# Minibinder designs against tryptophan synthase alpha chain

Target, tryptophan synthase alpha chain from Syntrophotalea carbinolica: MLETTIRNKLAQKDILLMTHIVIGYPDLDTSFEVVRTMVEAGVDLMELQIPFSEPMADGPVILKANQDALATGITVDECFDFAEKVAAAYDIPFLFMTYYNILFKYGVEAFAERMAKCGLCGAIVPDLPPEEADDYLAAMNKHGMAPIFIYAPNTTEARMQRIAEHGKGFIYCMARKGVTGLQTDFSGQLGDHLDHCRASTQLPLALGFGVKDRADVEFIKGKADIAVVGSQAIRVLDEGGVPAVEAFIRSLR

Starting binder: YTREELIEYLKRRLGIDSPEFDRAARRFLYFYSLYFDLDDFDEDEKEEFYERFKRYFKDDFFR

Predicted complex (target, then binder):
């Protein structure tokens, strides 16, 4: 179970690292090398994004990576093949990150079933609120896949309670409401938001706030359980290749 | 704007009114509201909102 795996890791570490990749960026071979390097450098979990035409959850770096991956002609079936290979090769949790339109077109039940067969642990589907998620939740629960939900700064306590009833694995906490391409603000409001999130659920908390260096990871310790690393890893890959990604990940601890 | 007002705006601009459209628009608005304050839209932000929805909602997803 994903939550149990996370809690066992947290018994040994005061913060976990989860990295985000876009499958097929810049190509599939490089994506495999990035996964290998991140796992060997000590990453604890990975979210594997299926490329999408309008990835609104993400800033311009990840948007461009999605567009470039799509331009290679990568398919959803190839994303499943990729996920199966990395989940077989490495002993960390892998999740999809994907938008609901992809699940809908594929077939929600078939999608969840194939995730389970590939050895994935769950999915992050940022555009699906729990109020509209009955078929998704049923399919994910049937196949033992963790449905990851989001707490945003503007999420009401009623919605947080509903998410706590249905979410599994961990909760993805957003650090800042909606500014494309701008850095995350570390104001005291973030601390208050995280305290609110903590009060609303027993699940581990992941924080996505634009981690760039070890100081950012140190800031999160004691406030959240998982530091999410996304666009900075892609920038590092773009500038220095796979060896630079290894050095970057090792530098976060 | 309320979410209902923005859904009606999308329906009028695109000329579509179906249960599938309504569900997609509700998902999009839920997600968009995580990043943007719907109450404070200016004309440029409203146009960006519309253009992003067009890219998010393609007929191909529902055919």
């Amino acid at each position: 179970m994903l939550e149990t795996t996370i809690r066992n890791k947290l018994a040994q570490k005061d913060i976990l690292l989860m990295t985000h990749i876009v499958i097929g960026y810049p190509d599939l071979d490089t994506s495999f090398e990035v996964v290998r390097t991140m796992v060997e450098a000590g990453v604890d979990l990975m979210e594997l994004q299926i490329p999408f035409s309008e990835p609104m959850a993400d800033g311009p770096v990840i948007l461009k990576a999605n567009q470039d991956a799509l331009a290679t002609g990568i398919t959803v079936d190839e994303c499943f093949d990729f996920a199966e290979k990395v989940a077989a090769a490495y002993d960390i949790p892998f999740l999809f990150m994907t938008y609901y339109n992809i699940l809908f077109k594929y077939g929600v039940e078939a999608f969840a079933e194939r995730m389970a067969k590939c050895g994935l642990c769950g999915a992050i589907v940022p555009d699906l609120p729990p109020e509209e998620a009955d078929d998704y939740l049923a399919a994910m629960n049937k196949h033992g896949m963790a449905p990851i939900f989001i707490y945003a700064p503007n999420t009401t306590e009623a919605r947080m309670q509903r998410i706590a009833e249905h979410g599994k694995g961990f909760i993805y906490c957003m650090a800042r409401k909606g500014v494309t391409g701008l850095q995350t603000d570390f104001s005291g409001q973030l601390g208050d938001h995280l305290d609110h999130c903590r009060a609303s659920t027993q699940l581990p908390l992941a924080l996505g706030f634009g981690v760039k260096d070890r100081a950012d990871v140190e800031f999160i310790k004691g406030k959240a359980d998982i530091a999410v690393v996304g666009s900075q890893a892609i920038r590092v890959l773009d500038e220095g290749g796979v060896p630079a990604v290894e050095a970057f990940i090792r530098s976060l601890r | 704007y309320t979410r209902e007002e923005l859904i009606e705006y999308l329906k009028r601009r695109l000329g579509i009114d179906s249960p599938e459209f309504d569900r997609a628009a509700r998902r999009f608005l839920y997600f968009y509201s995580l990043y943007f304050d719907l109450d404070d839209f200016d004309e440029d932000e409203k146009e960006e909102f519309y253009e992003r929805f067009k890219r998010y909602f393609k007929d191909d997803f529902f055919r």

All structures and binding outcomes here are computed predictions, and none has been measured.

## The end of helix 2

The first design is L34F/Y35F/F36Y. Binder Leu34 rests on target Ala152 and Met174, Tyr35 meets target Ala57, Met174 and Gly178, and loop residue Phe36 grazes target Lys177. The variant is predicted to perform far better than the start and becomes the running best. Phe34 additionally reaches target Ile150, Phe35 keeps Ala57 and Met174, and Tyr36 has no lasting contact. Fuller coverage of a nonpolar patch may explain the gain, though this design cannot separate the changes.

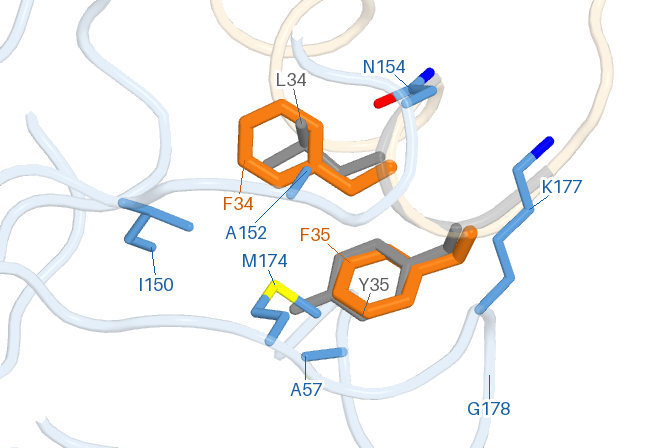
L34F and Y35F near target Ala57, Ile150, Ala152 and Met174, with old side chains gray, new ones orange and target residues blue. Each close-up shows one of several predicted models, with close polar atoms joined by dashes; the text follows the consensus of the predictions, so the two can differ.

## Helices 2 and 3 and the tail

F61Y adds a hydroxyl to a helix 3 ring that only brushes target Lys105. The predicted result is neutral, and the running best stays. Tyr61 skims target Pro51 and Leu70 instead, apparently too lightly to matter.

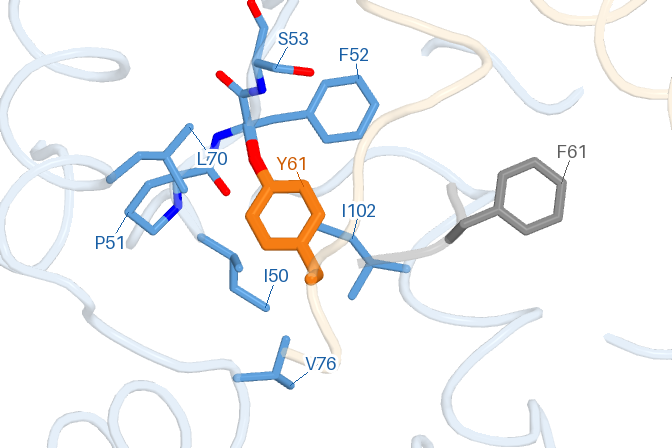
F61Y near target Pro51, Phe52 and Leu70, with the old binder laid onto the new pose.

R27W replaces a helix 2 arginine that lies against target Tyr100 and Asp127 and hydrogen-bonds to Asn101. According to the model, binding is about the same, so Arg27 stays. The tryptophan spreads onto target Phe104 and Pro129 and hydrogen-bonds to Glu132 instead, while binder Tyr56 loses packing against target Asp127. Gains and losses may cancel.

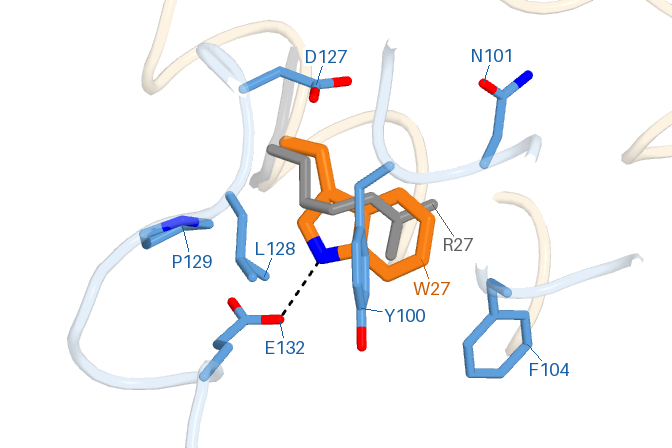
R27W with target Tyr100, Asn101, Phe104, Asp127 and Glu132.

D59I/F61L/R63K alters the binder's C-terminal end, where Asp59 hydrogen-bonds to target Ser53, Phe61 grazes target Lys105 and Arg63 leans on target Leu70. Edited this way, the binder is expected to bind less strongly, and the changes are dropped. Ile59 and Lys63 make no stable contact, and Leu61 just reaches target Phe104. Isoleucine cannot replace the aspartate's hydrogen bond, which is one possible cause.

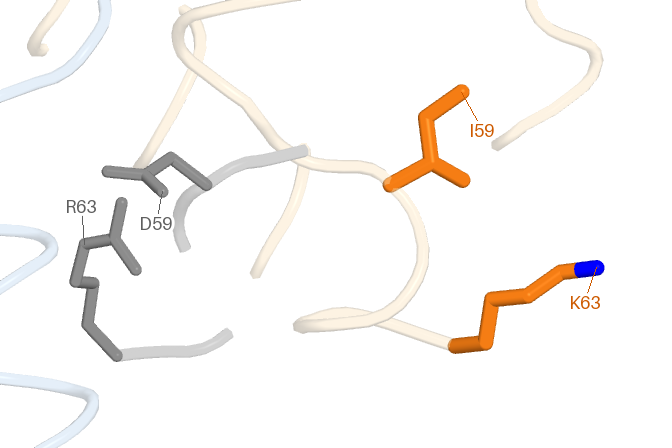
D59I and R63K, with the old binder laid onto the new pose and no target residue near enough to draw.

F62E puts an acid in place of a tail residue in slight contact with target Lys105. It roughly ties the running best on predicted affinity and is not kept. Glu62 finds no steady partner, and binder Arg27 and Tyr56 lose hydrogen bonds to target Asn101. The tail ring seems to contribute little.

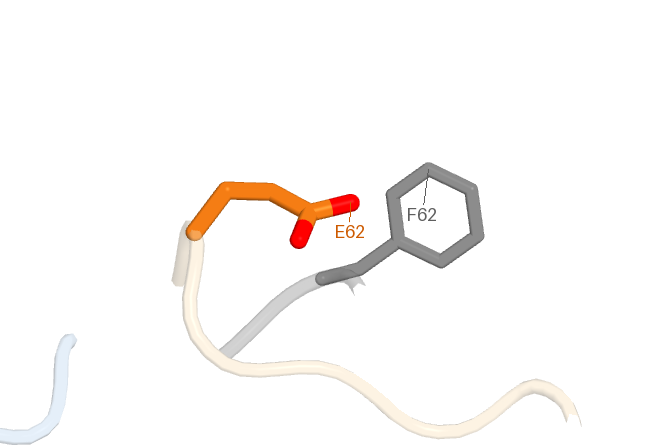
F62E, with no target residue near enough to draw.

## The faces around target Met56 and Asp127

In F31L/E45Q/D60L, binder Phe31 sits against target Met56, Ala57, Tyr99, Pro126 and Asp127. On helix 3, Glu45 has no regular contact and Asp60 touches target Asn101. The model suggests these changes make the binder more potent, and this becomes the running best. Leu31 keeps its neighbours except Ala57, Gln45 remains uninvolved, and Leu60 extends to target Phe104 and Lys105. Either a smaller residue at 31 or new nonpolar packing at 60 could be responsible.

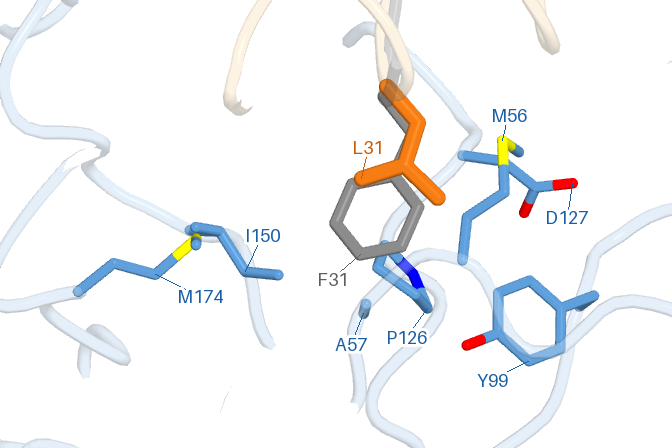
F31L among target Met56, Ala57, Tyr99, Pro126 and Asp127.

F28Y/Y32L/Y56R alters binder Phe28 and Tyr32, which both lie on target Met56, and Tyr56 on helix 3. That tyrosine nestles among target Phe52, Glu54, Met56, Asn101 and Asp127, hydrogen-bonding to the last two. The variant is predicted to perform far worse and is set aside. Tyr28 and Leu32 still meet Met56. Arg56 forms a salt bridge with Asp127 but loses packing on Met56, Asn101 and Asp127, and binder Arg27 loses its bond to Asn101. Charge pairing may be a poor substitute for the ring, although the other changes could contribute.

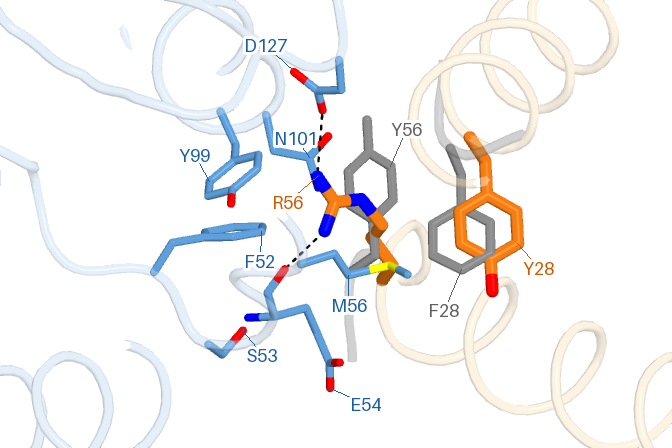
Y56R and F28Y with target Phe52, Glu54, Met56, Asn101 and Asp127.

L31F/F34E/F35Y changes binder Leu31, beside target Met56 and Pro126, along with Phe34 and Phe35, which cover the patch around target Met174. The prediction is a large setback, so the running best stands. The model cannot place this binder reliably. Since Phe31 and Tyr35 were tolerated in the start, the main suspect is Glu34, whose charge would face nonpolar residues.

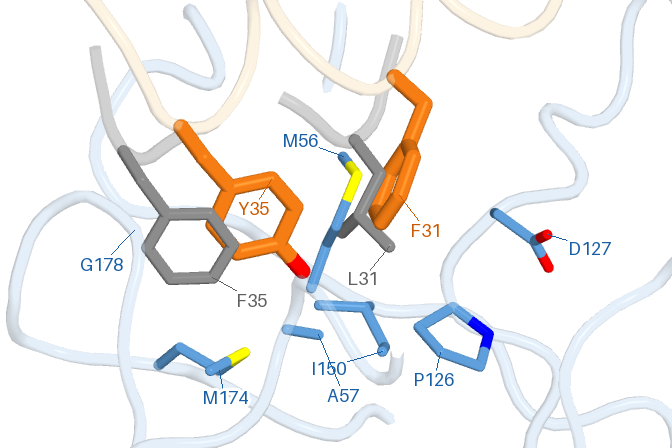
L31F and F35Y with target Met56, Ala57, Asp127 and Met174.

Y56H puts a smaller ring in place of the binder tyrosine that links target Asn101 and Asp127. In the model, binding falls sharply, and Tyr56 stays. His56 touches only target Phe52 and Tyr99 and makes neither hydrogen bond. It is probably too short to span the site.

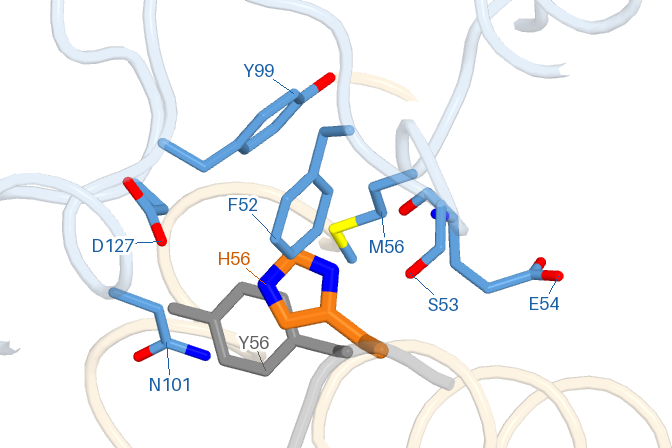
Y56H with target Phe52, Tyr99, Asn101 and Asp127.

## The side chains of helix 2

Y30V replaces the binder ring lying along target Asp127, Leu128 and Pro129. With this change the binder is expected to bind much less strongly, and it is not adopted. No dependable pose emerges. Valine likely covers too little of this loop, and its branching near the backbone also suits helices poorly.

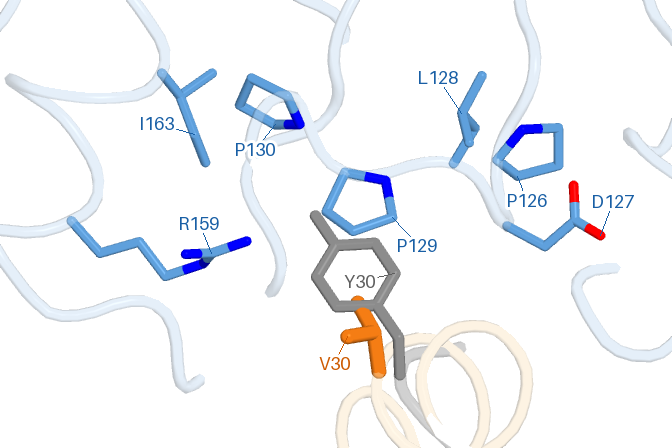
Y30V beside target Asp127, Leu128 and Pro129.

F34L restores the starting residue where the binder meets target Ile150, Ala152 and Met174. It loses to the running best on predicted affinity. Leu34 keeps Ala152 and Met174 but falls short of Ile150. This single change supports the idea that the phenylalanine's reach contributed to the first design's gain.

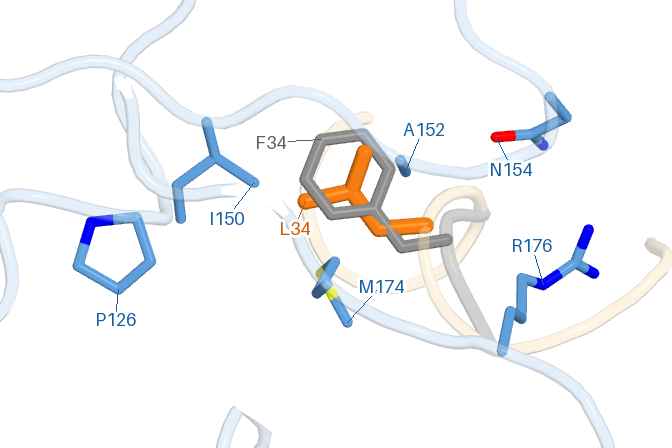
F34L with target Ile150, Ala152 and Met174.

F34S puts a small polar residue against the same nonpolar patch. It is predicted to make the binder less potent, so Phe34 remains. Ser34 only skirts target Ala152, Pro153 and Asn154, presumably leaving the patch underfilled.

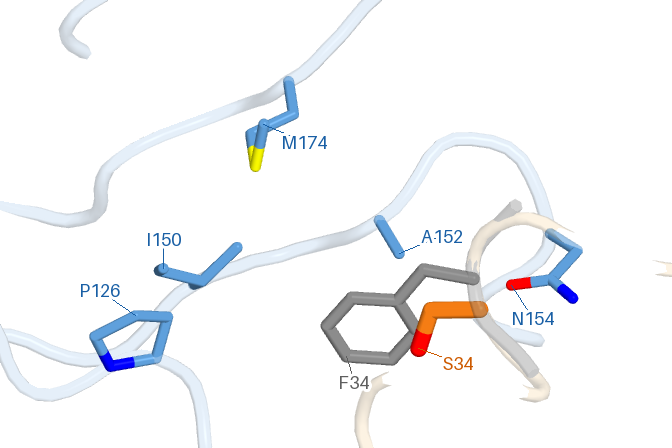
F34S with target Ile150, Ala152, Asn154 and Met174.

R26Y/Y30L/K58T changes binder Arg26, which forms a salt bridge with target Glu132, Tyr30 on the Asp127 to Pro129 loop, and Lys58, which has no consistent contact. The variant is modelled as performing worse and is discarded. Tyr26 trades the salt bridge for a hydrogen bond to target Glu131, Leu30 holds only Pro129, and Thr58 stays clear. Reduced loop coverage fits the valine result, but the lost charge pair may also count.

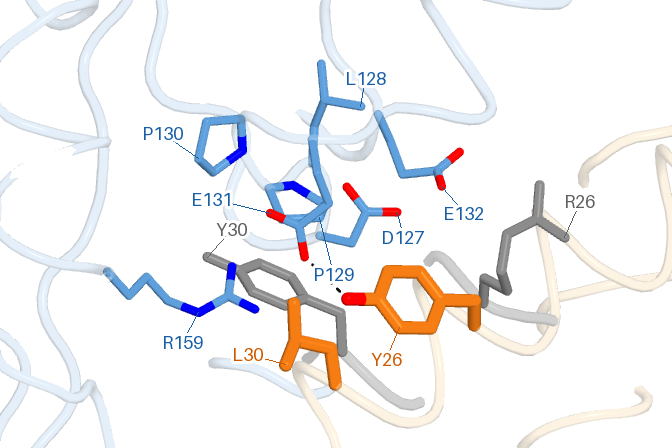
Y30L and R26Y with target Asp127, Pro129, Glu131 and Glu132.

## The surroundings of target Asp127

Y56A removes the binder ring set between target Phe52, Met56, Asn101 and Asp127. The computed outcome is a large setback, and Tyr56 is retained. Ala56 reaches only target Glu54, and binder Arg27 loses its hydrogen bond to Asn101. As with histidine and arginine, the replacement apparently cannot supply both the tyrosine's packing and its polar bonds.

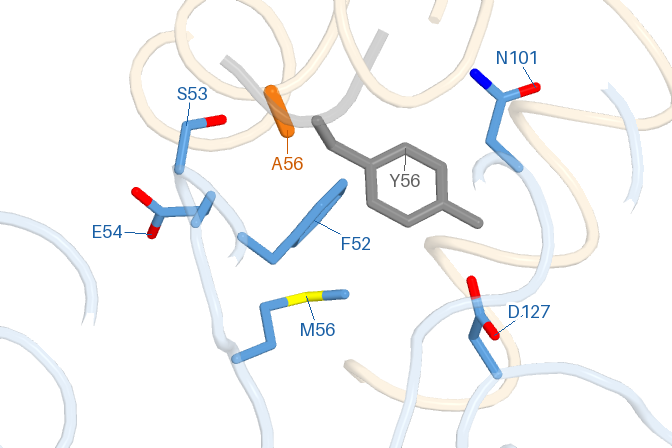
Y56A with target Phe52, Glu54, Asn101 and Asp127.

L31A shortens the helix 2 residue touching target Met56, Tyr99, Pro126 and Asp127. According to the model, binding increases, and this becomes the running best. Ala31 keeps just Met56 and Asp127, but binder Tyr30 and Phe34 now reach target Pro126, and binder Arg52 reaches Met56. Less bulk may let the neighbours settle closer, and alanine also favors a helix.

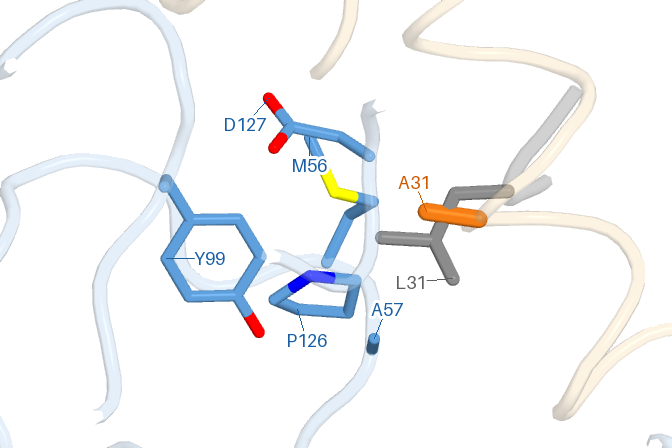
L31A with target Met56, Tyr99, Pro126 and Asp127.

## The whole interface

The best design overall carries F31A/L34F/Y35F/F36Y/E45Q/D60L. It has a confidently modelled interface and is predicted to bind far better than the start.

Final binder: YTREELIEYLKRRLGIDSPEFDRAARRFLYAYSFFYDLDDFDEDQKEEFYERFKRYFKDLFFR

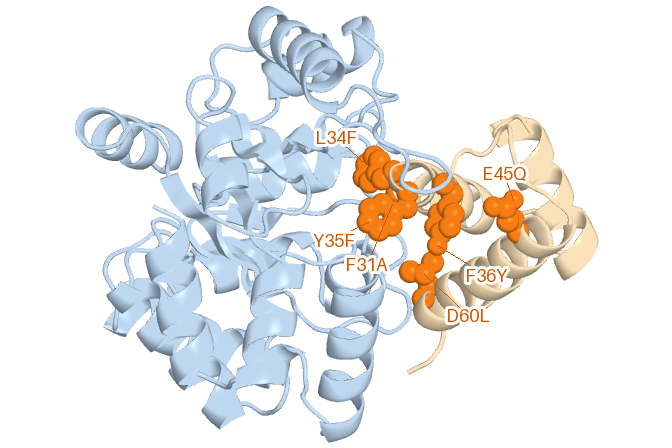
The final complex, with the target pale blue, the binder pale orange and side chains that differ from the start as orange spheres.

The predictions favor three aromatic anchors on the binder: Tyr30 along target Pro126 to Pro129, Phe34 on the nonpolar patch of target Ile150, Ala152 and Met174, and Tyr56 packing on target Phe52 and Met56 while hydrogen-bonding to Asn101 and Asp127. At binder position 31 they favor a small side chain, with alanine ahead of leucine.

Binder Phe35 and Leu60 add nonpolar contact, Arg26 pairs with target Glu132, and Arg52 and Arg55 pair with target Glu54, though none of these is tested alone. Binder positions 27, 61 and 62 tolerate the single changes tried. The predictions argue against shrinking the anchors, putting polar or charged residues at 34, or trading Tyr56 for a salt bridge.